# Designing a nanobody against a DUF3572 protein

The target is a DUF3572 domain-containing protein from an unclassified Hyphomicrobium.

Target sequence: MCALKADRPKGLTREAAETIAIQAIGFLAEDPNRIGRFMALTGLEPDTLFAGAETAPVQVAVLDYLLSDESLLMVFSGHAALDPPAISAARALLDGAGHGGHD

Starting nanobody, numbered sequentially: QVQLVESGGGLAQAGGSLRLSCAASGRFSSYEIDAWFRQPPGKEREFVAAGSRNFVYTYYADSVKGRFTISRDNAKNTVYLQMNSLKPEDTAVYYCAALIPLGGNLPEVKKYWGQGTQVTVSS

Backbone model:
Amino acid sequence: MCALKADRPKGLTREAAETIAIQAIGFLAEDPNRIGRFMALTGLEPDTLFAGAETAPVQVAVLDYLLSDESLLMVFSGHAALDPPAISAARALLDGAGHGGHD
Amino acid sequence: QVQLVESGGGLAQAGGSLRLSCAASGRFSSYEIDAWFRQPPGKEREFVAAGSRNFVYTYYADSVKGRFTISRDNAKNTVYLQMNSLKPEDTAVYYCAALIPLGGNLPEVKKYWGQGTQVTVSS
Repeated sequence: MCALKADRPKGLTREAAETIAIQAIGFLAEDPNRIGRFMALTGLEPDTLFAGAETAPVQVAVLDYLLSDESLLMVFSGHAALDPPAISAARALLDGAGHGGHD
Repeated sequence: QVQLVESGGGLAQAGGSLRLSCAASGRFSSYEIDAWFRQPPGKEREFVAAGSRNFVYTYYADSVKGRFTISRDNAKNTVYLQMNSLKPEDTAVYYCAALIPLGGNLPEVKKYWGQGTQVTVSS
């Protein structure tokens, strides 16, 4: 739910973006069908997913997966109390930060 | 603050069994991921097993698959590693870990490690 506040955030912090991505991993892993489809489509192995959950490649992969599936994206965003644009922004930040930026 | 405390380590014979426990105190996340790692003598820490909050999905390193089982008792907030058919190469300090994403006004991800528990497997 987007709120009209006098004190609107200008952008997403890296910590918030990482939090969103890791919440997404945990969300998928609570349903064996969802996590199974994710791994099959991305080619990520479970050890990479869980042991690498704090890495940008894994975090970007999970957010890309959600962003490509509008129905699943809306379920996740509702459970996590997030706006879908925040999820898109998190993906962009994590990819840019991991590609060439500094933390 | 979350605190993880491992127990259940010790000496075992090859072919034997041990069950490790990881008791957690503190807060939960519906998106928490729990794991076991181990550090063999003189080697780097390596992944052993992981599970989602409700342990609907679990995963194991190839070296322990079929022999080790990760599980959780939600009432006790305790994660277990049941280790069967132990081998000398399973000798290591075993660590539990939790990756806890906290949303809300101050979003952050916390990674917590236990102190470690020694497992020694002799022939």

Every structure and binding effect described here is computed, and none is measured.

1. Asn54→Gly + Tyr59→Phe + Pro101→Arg. In the starting nanobody, Asn54 grazes target Glu30, Tyr59 lies against target Pro46, Asp47 and Phe50, and Pro101 rests on target Ile22 and Gln23. The variant brings a large predicted loss, so the start remains the incumbent. With no reliable pose to inspect, the responsible swap cannot be identified.

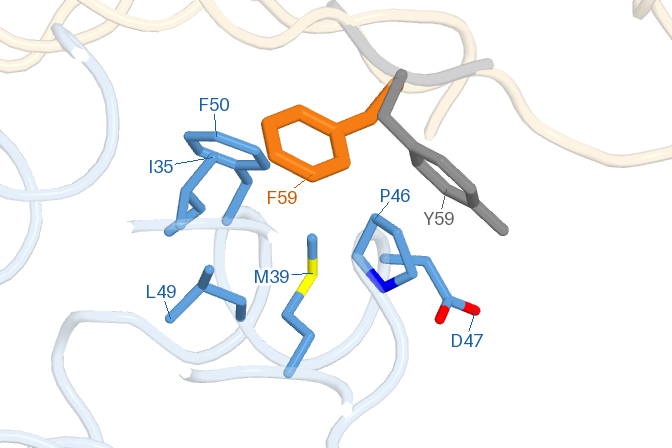
Tyr59→Phe overlaid on the earlier pose near target Pro46, Asp47 and Phe50, with the old side chain gray, the new one orange and target residues blue. Dashes in these pictures mark polar contacts in a single prediction; some don't hold up in repeat predictions, and the text doesn't count them.

2. Tyr31→Arg + Ser52→Tyr + Tyr59→Arg. Tyr31 covers target Gln23, Gly26 and Phe27 and hydrogen-bonds to the target's His79 backbone. Ser52 bonds to the backbone of target Ala29, and Tyr59 sits by target Phe50. Predicted binding is greatly reduced, and no dependable pose emerges. Trading aromatic rings for charges while crowding a serine's space may be too disruptive.

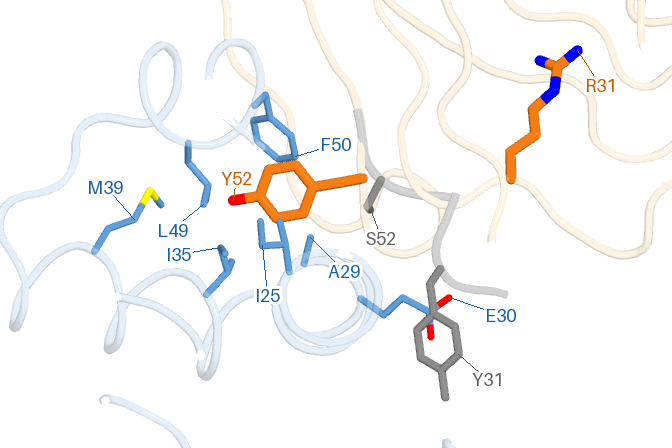
Tyr31→Arg + Ser52→Tyr overlaid on the earlier pose, with target Ala29, Glu30 and Phe50.

3. Ser30→Thr + Ser52→Ile + Gly103→Leu. Ser30 brushes target Glu30, Ser52 bonds to target Ala29, and Gly103 skims target Thr19 and Gln23. The result is a large predicted loss, with the binder's placement uncertain. Both bulky replacements for Ser52 have fared badly, suggesting a need for something small and polar, though neither was tried alone.

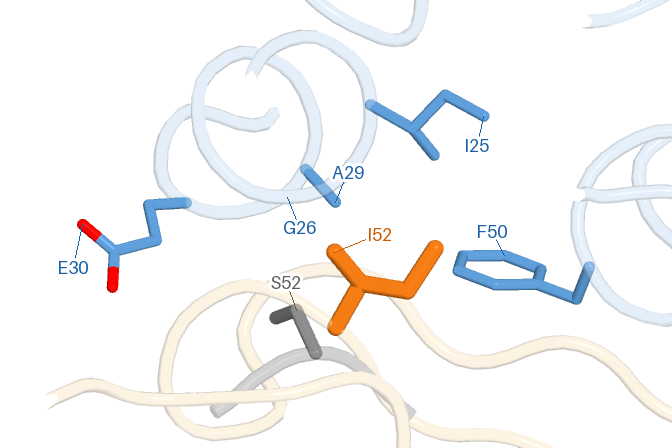
Ser52→Ile overlaid on the earlier pose, beside target Gly26, Ala29 and Glu30.

4. Val109→Gly + Lys110→Arg + Lys111→Tyr. In CDR3, Val109 leans on target Thr19 and Ile22, Lys110 has no lasting contact, and Lys111 forms a salt bridge with target Glu54. Predicted binding is greatly improved, and this variant becomes the incumbent. The pose shifts: Tyr111 lies against target Phe50, Ala53 and Glu54, hydrogen-bonding to the Phe50 backbone and, through its own backbone, to Glu54. Gly109 and Arg110 make only glancing contact, while binder Glu32 takes over from Tyr31 at target Gln23 and Gly26. Tyrosine's combination of ring and hydroxyl plausibly explains the gain, although glycine may help the loop settle.

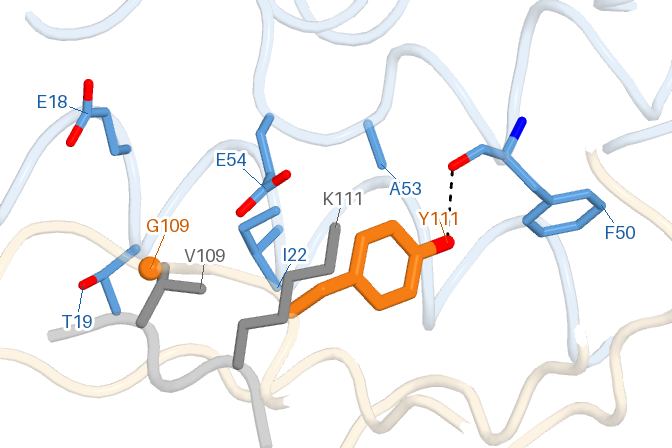
Lys111→Tyr + Val109→Gly, with target Thr19, Ile22, Phe50, Ala53 and Glu54.

5. Glu32→Asn + Tyr57→Phe + Tyr59→Val. In the new pose, Glu32 meets target Ile22, Gln23 and Gly26, and Tyr57 rests on target Glu30 and Pro32. Tyr59 touches target Ala29, Ile35 and Phe50 and bonds to the Ala29 backbone. Predicted binding is sharply reduced. Asn32 disengages, Phe57 moves to target Ile35, Met39 and Phe50, and Val59 touches target Pro46 and Phe50. Valine cannot supply the Ala29 hydrogen bond, a likely part of the cost.

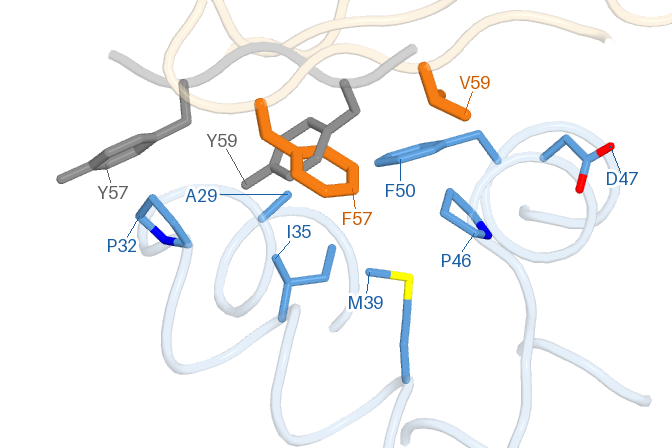
Tyr57→Phe + Tyr59→Val among target Ala29, Pro32, Ile35, Met39, Pro46 and Phe50.

6. Arg53→Lys + Tyr59→Glu + Tyr111→His. Arg53 makes a salt bridge with target Glu30, while Tyr59 and Tyr111 bond to the target backbone at Ala29 and Phe50, respectively. A large predicted loss follows. The pose shifts, Lys53 only grazes Glu30, and both tyrosine bonds disappear, although His111 bonds to target Glu54. Glu59 puts a charge beside target Pro46 and Phe50, probably a poor match for those nonpolar surfaces.

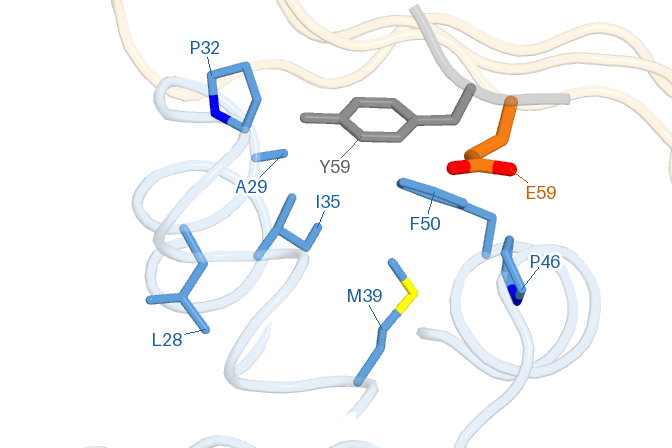
Tyr59→Glu, with target Ala29, Ile35, Pro46 and Phe50.

7. Glu108→Arg. Binder Glu108 touches target Glu15 and sits close to the like charge of target Glu18. Predicted binding is improved, and the variant becomes the incumbent. Arg108 forms a salt bridge with Glu18, though binder Pro101 loses touch with target Thr19. This lone swap earns the credit, most likely by turning repulsion into attraction on an acidic stretch of helix.

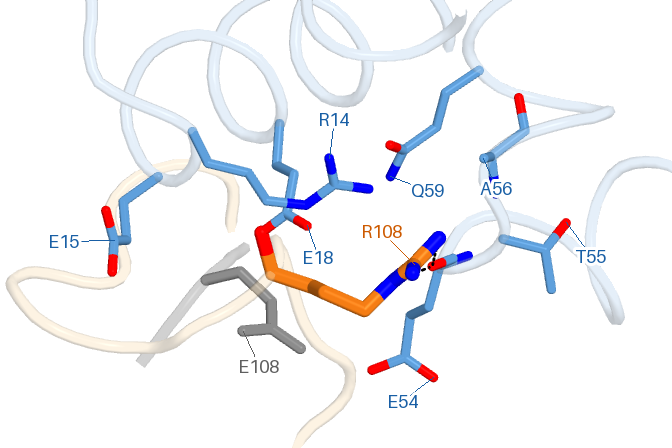
Glu108→Arg near target Arg14, Glu15 and Glu18.

8. Ala50→Val + Leu99→Met + Gly104→Pro. Binder Ala50 sits against target Phe50, Leu99 touches target Ile22 and Ala53, and Gly104 makes no consistent contact. Predicted binding is heavily reduced, and the complex cannot be placed with confidence. Valine might crowd Phe50, or proline might distort CDR3, but these possibilities cannot be separated.

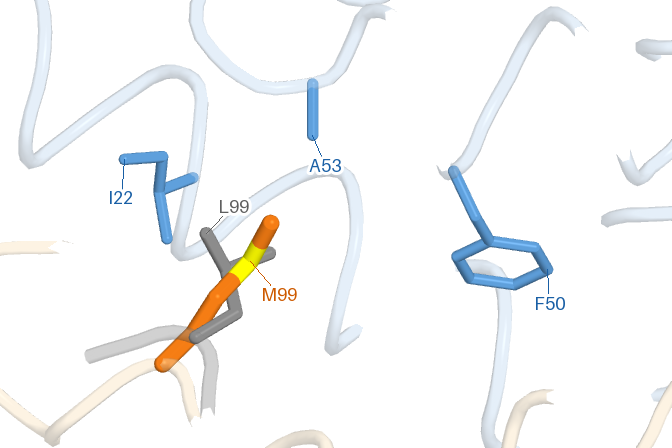
Leu99→Met overlaid on the earlier pose, with target Ile22, Phe50 and Ala53.

9. Tyr57→Phe. The tyrosine lies against target Glu30 and Pro32. Predicted binding is essentially unchanged, and the incumbent stays. Phenylalanine keeps the same partners, so the hydroxyl appears dispensable. This also suggests that variant 5's loss came from its other swaps.

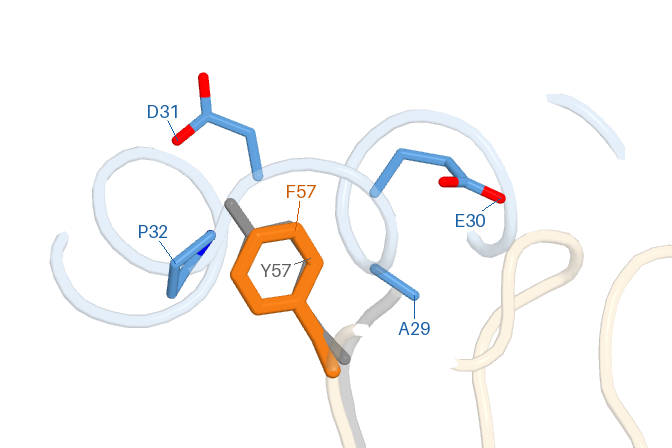
Tyr57→Phe beside target Glu30 and Pro32.

10. Glu32→Lys + Tyr57→Lys + Gly103→Ala. Glu32 now only brushes target Gln23 and Gly26, Tyr57 covers target Glu30 and Pro32, and Gly103 has no stable partner. This is a large predicted loss, without a trustworthy pose. Adding positive charge near an acidic surface is evidently no guarantee, and lysine may be a poor substitute for a ring against Pro32.

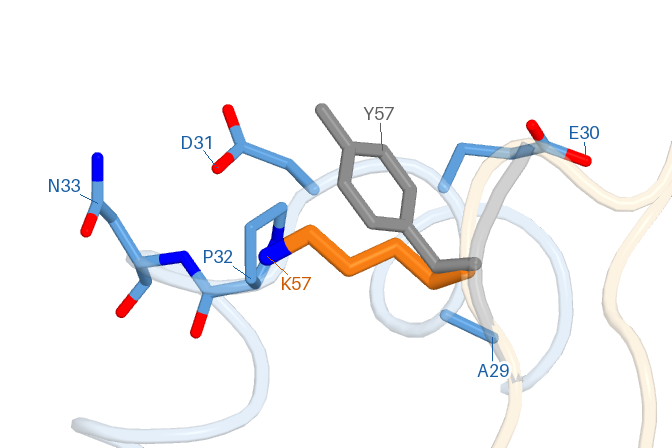
Tyr57→Lys overlaid on the earlier pose, near target Glu30, Asp31 and Pro32.

11. Arg53→Gly + Asn54→Ser + Tyr57→Phe. In the incumbent, Arg53 only skims target Glu30, Asn54 has no lasting contact, and Tyr57 rests on target Glu30 and Pro32. The variant yields a predicted gain and becomes the incumbent. The backbones of Gly53 and Ser54 now hydrogen-bond to Glu30, as do the side chains of Ser54 and binder Ser52. Binder Tyr31 also gains a bond to target His79, and Phe57 keeps its predecessor's contacts. Since Tyr57→Phe alone was neutral, the gain probably comes from the smaller residues letting CDR2 close around Glu30.

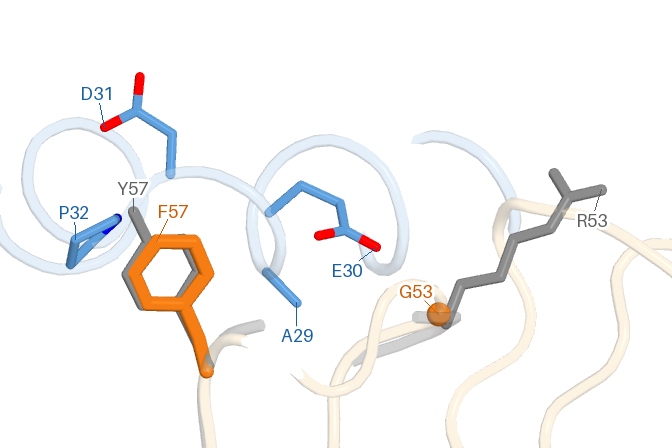
Tyr57→Phe + Arg53→Gly, with target Ala29, Glu30, Asp31 and Pro32.

12. Phe57→Leu. The ring contacts target Glu30 and Pro32. Predicted binding holds about steady, so Phe57 is retained. Leucine touches the same residues plus target Asp31, and binder Tyr59 picks up target Pro46. The site seems to accept nonpolar bulk without requiring an aromatic ring.

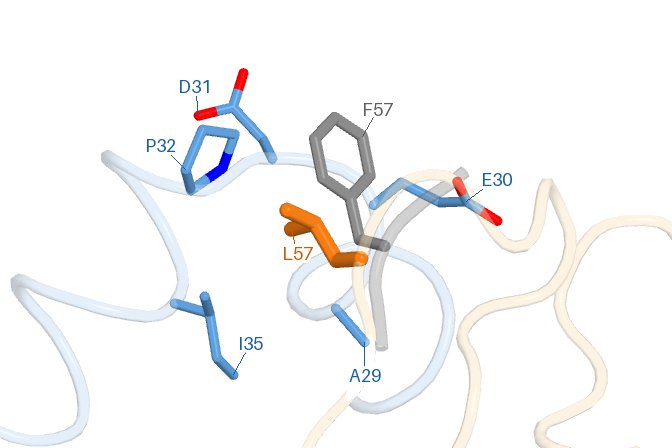
Phe57→Leu beside target Glu30, Asp31 and Pro32.

13. Tyr59→Ala + Leu99→Asn + Tyr111→Phe. Tyr59 spans target Ala29, Ile35 and Phe50, Leu99 meets target Ile22 and Ala53, and Tyr111 bonds to target Phe50 and Glu54. Predicted binding is much reduced. The pose shifts, Ala59 touches only target Pro46 and Phe50, and Asn99 keeps only Ile22. Phe111 stays by Glu54 but has no hydroxyl for the Phe50 backbone. Losing both tyrosines' bonds to the target backbone may unseat the binder.

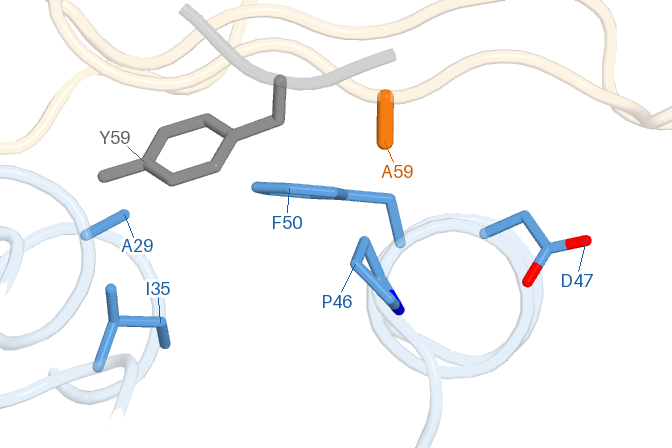
Tyr59→Ala, with target Ala29, Ile35, Pro46 and Phe50.

14. Glu32→Gln + Val56→Arg + Pro101→Ile. Neither Glu32 nor Val56 now holds a steady contact, while Pro101 rests on target Ile22 and Gln23. Predicted binding is about unchanged, and the incumbent stands. Gln32 reaches target Ile22 and Gly26, Ile101 meets target Thr19 and Gln23, and Arg56 finds no partner. Binder Tyr31 loses its packing against target Gln23, Gly26 and Phe27, so gains and losses may cancel.

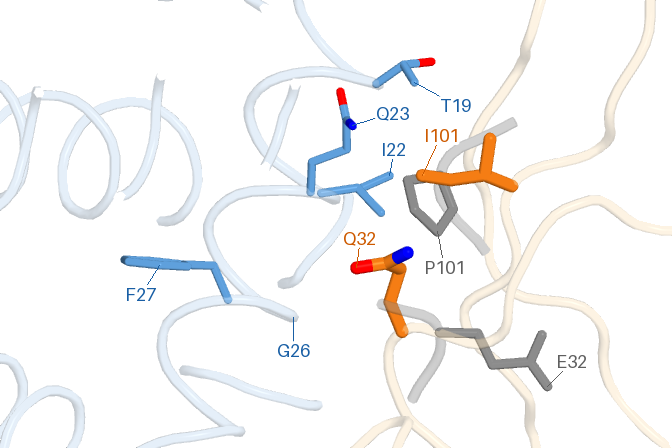
Pro101→Ile + Glu32→Gln along target Thr19, Ile22, Gln23, Gly26 and Phe27.

15. Tyr31→Val + Phe57→His + Tyr111→Ala. Tyr31 covers target Gln23, Gly26 and Phe27 and bonds to target His79. Phe57 lies on target Glu30 and Pro32, and Tyr111 bonds to target Phe50 and Glu54. The predicted loss is large. His57 keeps its partners and adds a bond to the Glu30 backbone, but Val31 disengages and Ala111 holds only Glu54. The missing tyrosines are the likelier cause.

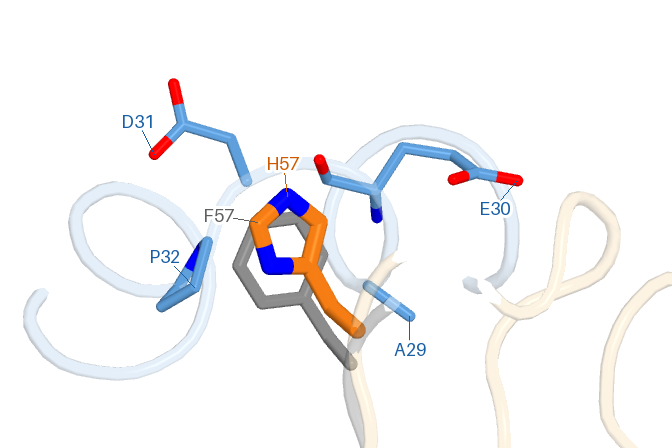
Phe57→His beside target Glu30 and Pro32.

16. Leu102→Glu + Gly103→Arg + Tyr111→Met. Leu102 grazes target Thr19, Gly103 has no regular contact, and Tyr111 links target Phe50 and Glu54. Predicted binding is greatly reduced. Neither new charge finds a partner, and Met111 keeps Glu54 but loses the Phe50 bond. Binder Arg108 also loses its salt bridge to target Glu18, and binder Gly109 its backbone bond to target Thr19, suggesting a wider disturbance of CDR3.

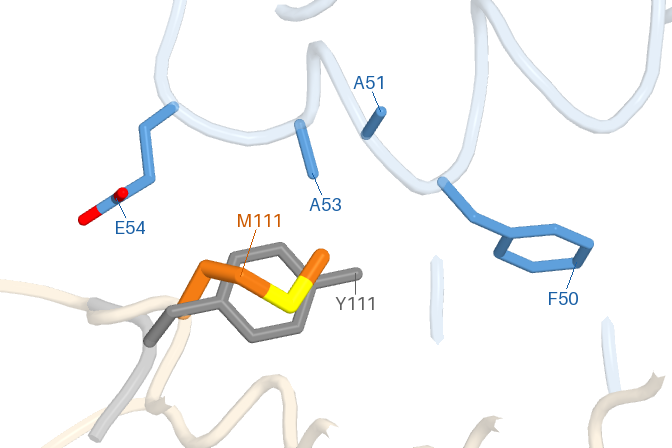
Tyr111→Met, with target Phe50, Ala53 and Glu54.

17. Ser30→Asn + Leu99→Ile + Leu102→Thr. Ser30 brushes target Glu30, Leu99 bridges target Ile22 and Ala53, and Leu102 skims target Thr19. The outcome is a large predicted loss. Asn30 and Thr102 make no lasting contact, and Ile99 keeps Ile22 but misses Ala53. Binder Tyr31 slips off target Gln23 and Gly26, and binder Pro101 off Ile22. Leucine's shape may matter, though these changes do not fully explain so steep a drop.

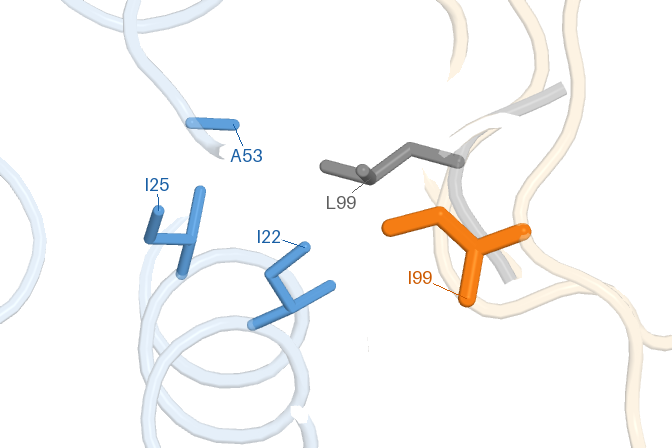
Leu99→Ile, with target Ile22, Ile25 and Ala53.

The best design is variant 11, with a confidently modelled interface and a large predicted gain over the start. It carries Arg53→Gly + Asn54→Ser + Tyr57→Phe + Glu108→Arg + Val109→Gly + Lys110→Arg + Lys111→Tyr.

Final sequence: QVQLVESGGGLAQAGGSLRLSCAASGRFSSYEIDAWFRQPPGKEREFVAAGSGSFVFTYYADSVKGRFTISRDNAKNTVYLQMNSLKPEDTAVYYCAALIPLGGNLPRGRYYWGQGTQVTVSS

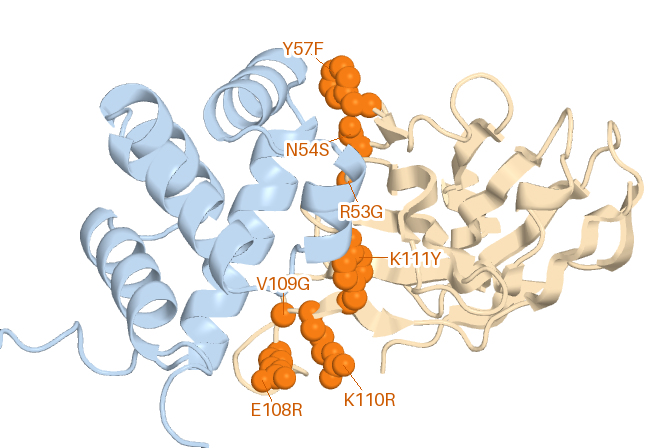
The whole final complex, with the target pale blue, the binder pale orange and side chains that differ from the start as orange spheres.

So what does this target want? The predictions favor tyrosines at binder positions 59 and 111, where they combine packing with hydrogen bonds to the target backbone at Ala29 and Phe50. Binder Ile33, Phe47 and Ala50 add nonpolar cover around target Phe50. Leu99 and Pro101 meet target Ile22, and Tyr31 lies along target Gln23, Gly26 and Phe27 while bonding to target His79.

The acidic sites appear to want different partners. Target Glu18 favors arginine over glutamate at binder position 108, the only gain traced to a single swap. Target Glu30 favors the backbone and hydroxyl hydrogen bonds of small residues, namely binder Ser52, Gly53 and Ser54. Next to target Pro32, binder position 57 accepts tyrosine, phenylalanine or leucine.

The predictions discourage acid at binder position 108, bulk at 52, and replacing Tyr31, Tyr59, Leu99 or Tyr111. Apart from position 108, those warnings rest on combined swaps, so each marks a likely risk whose individual cost is unknown.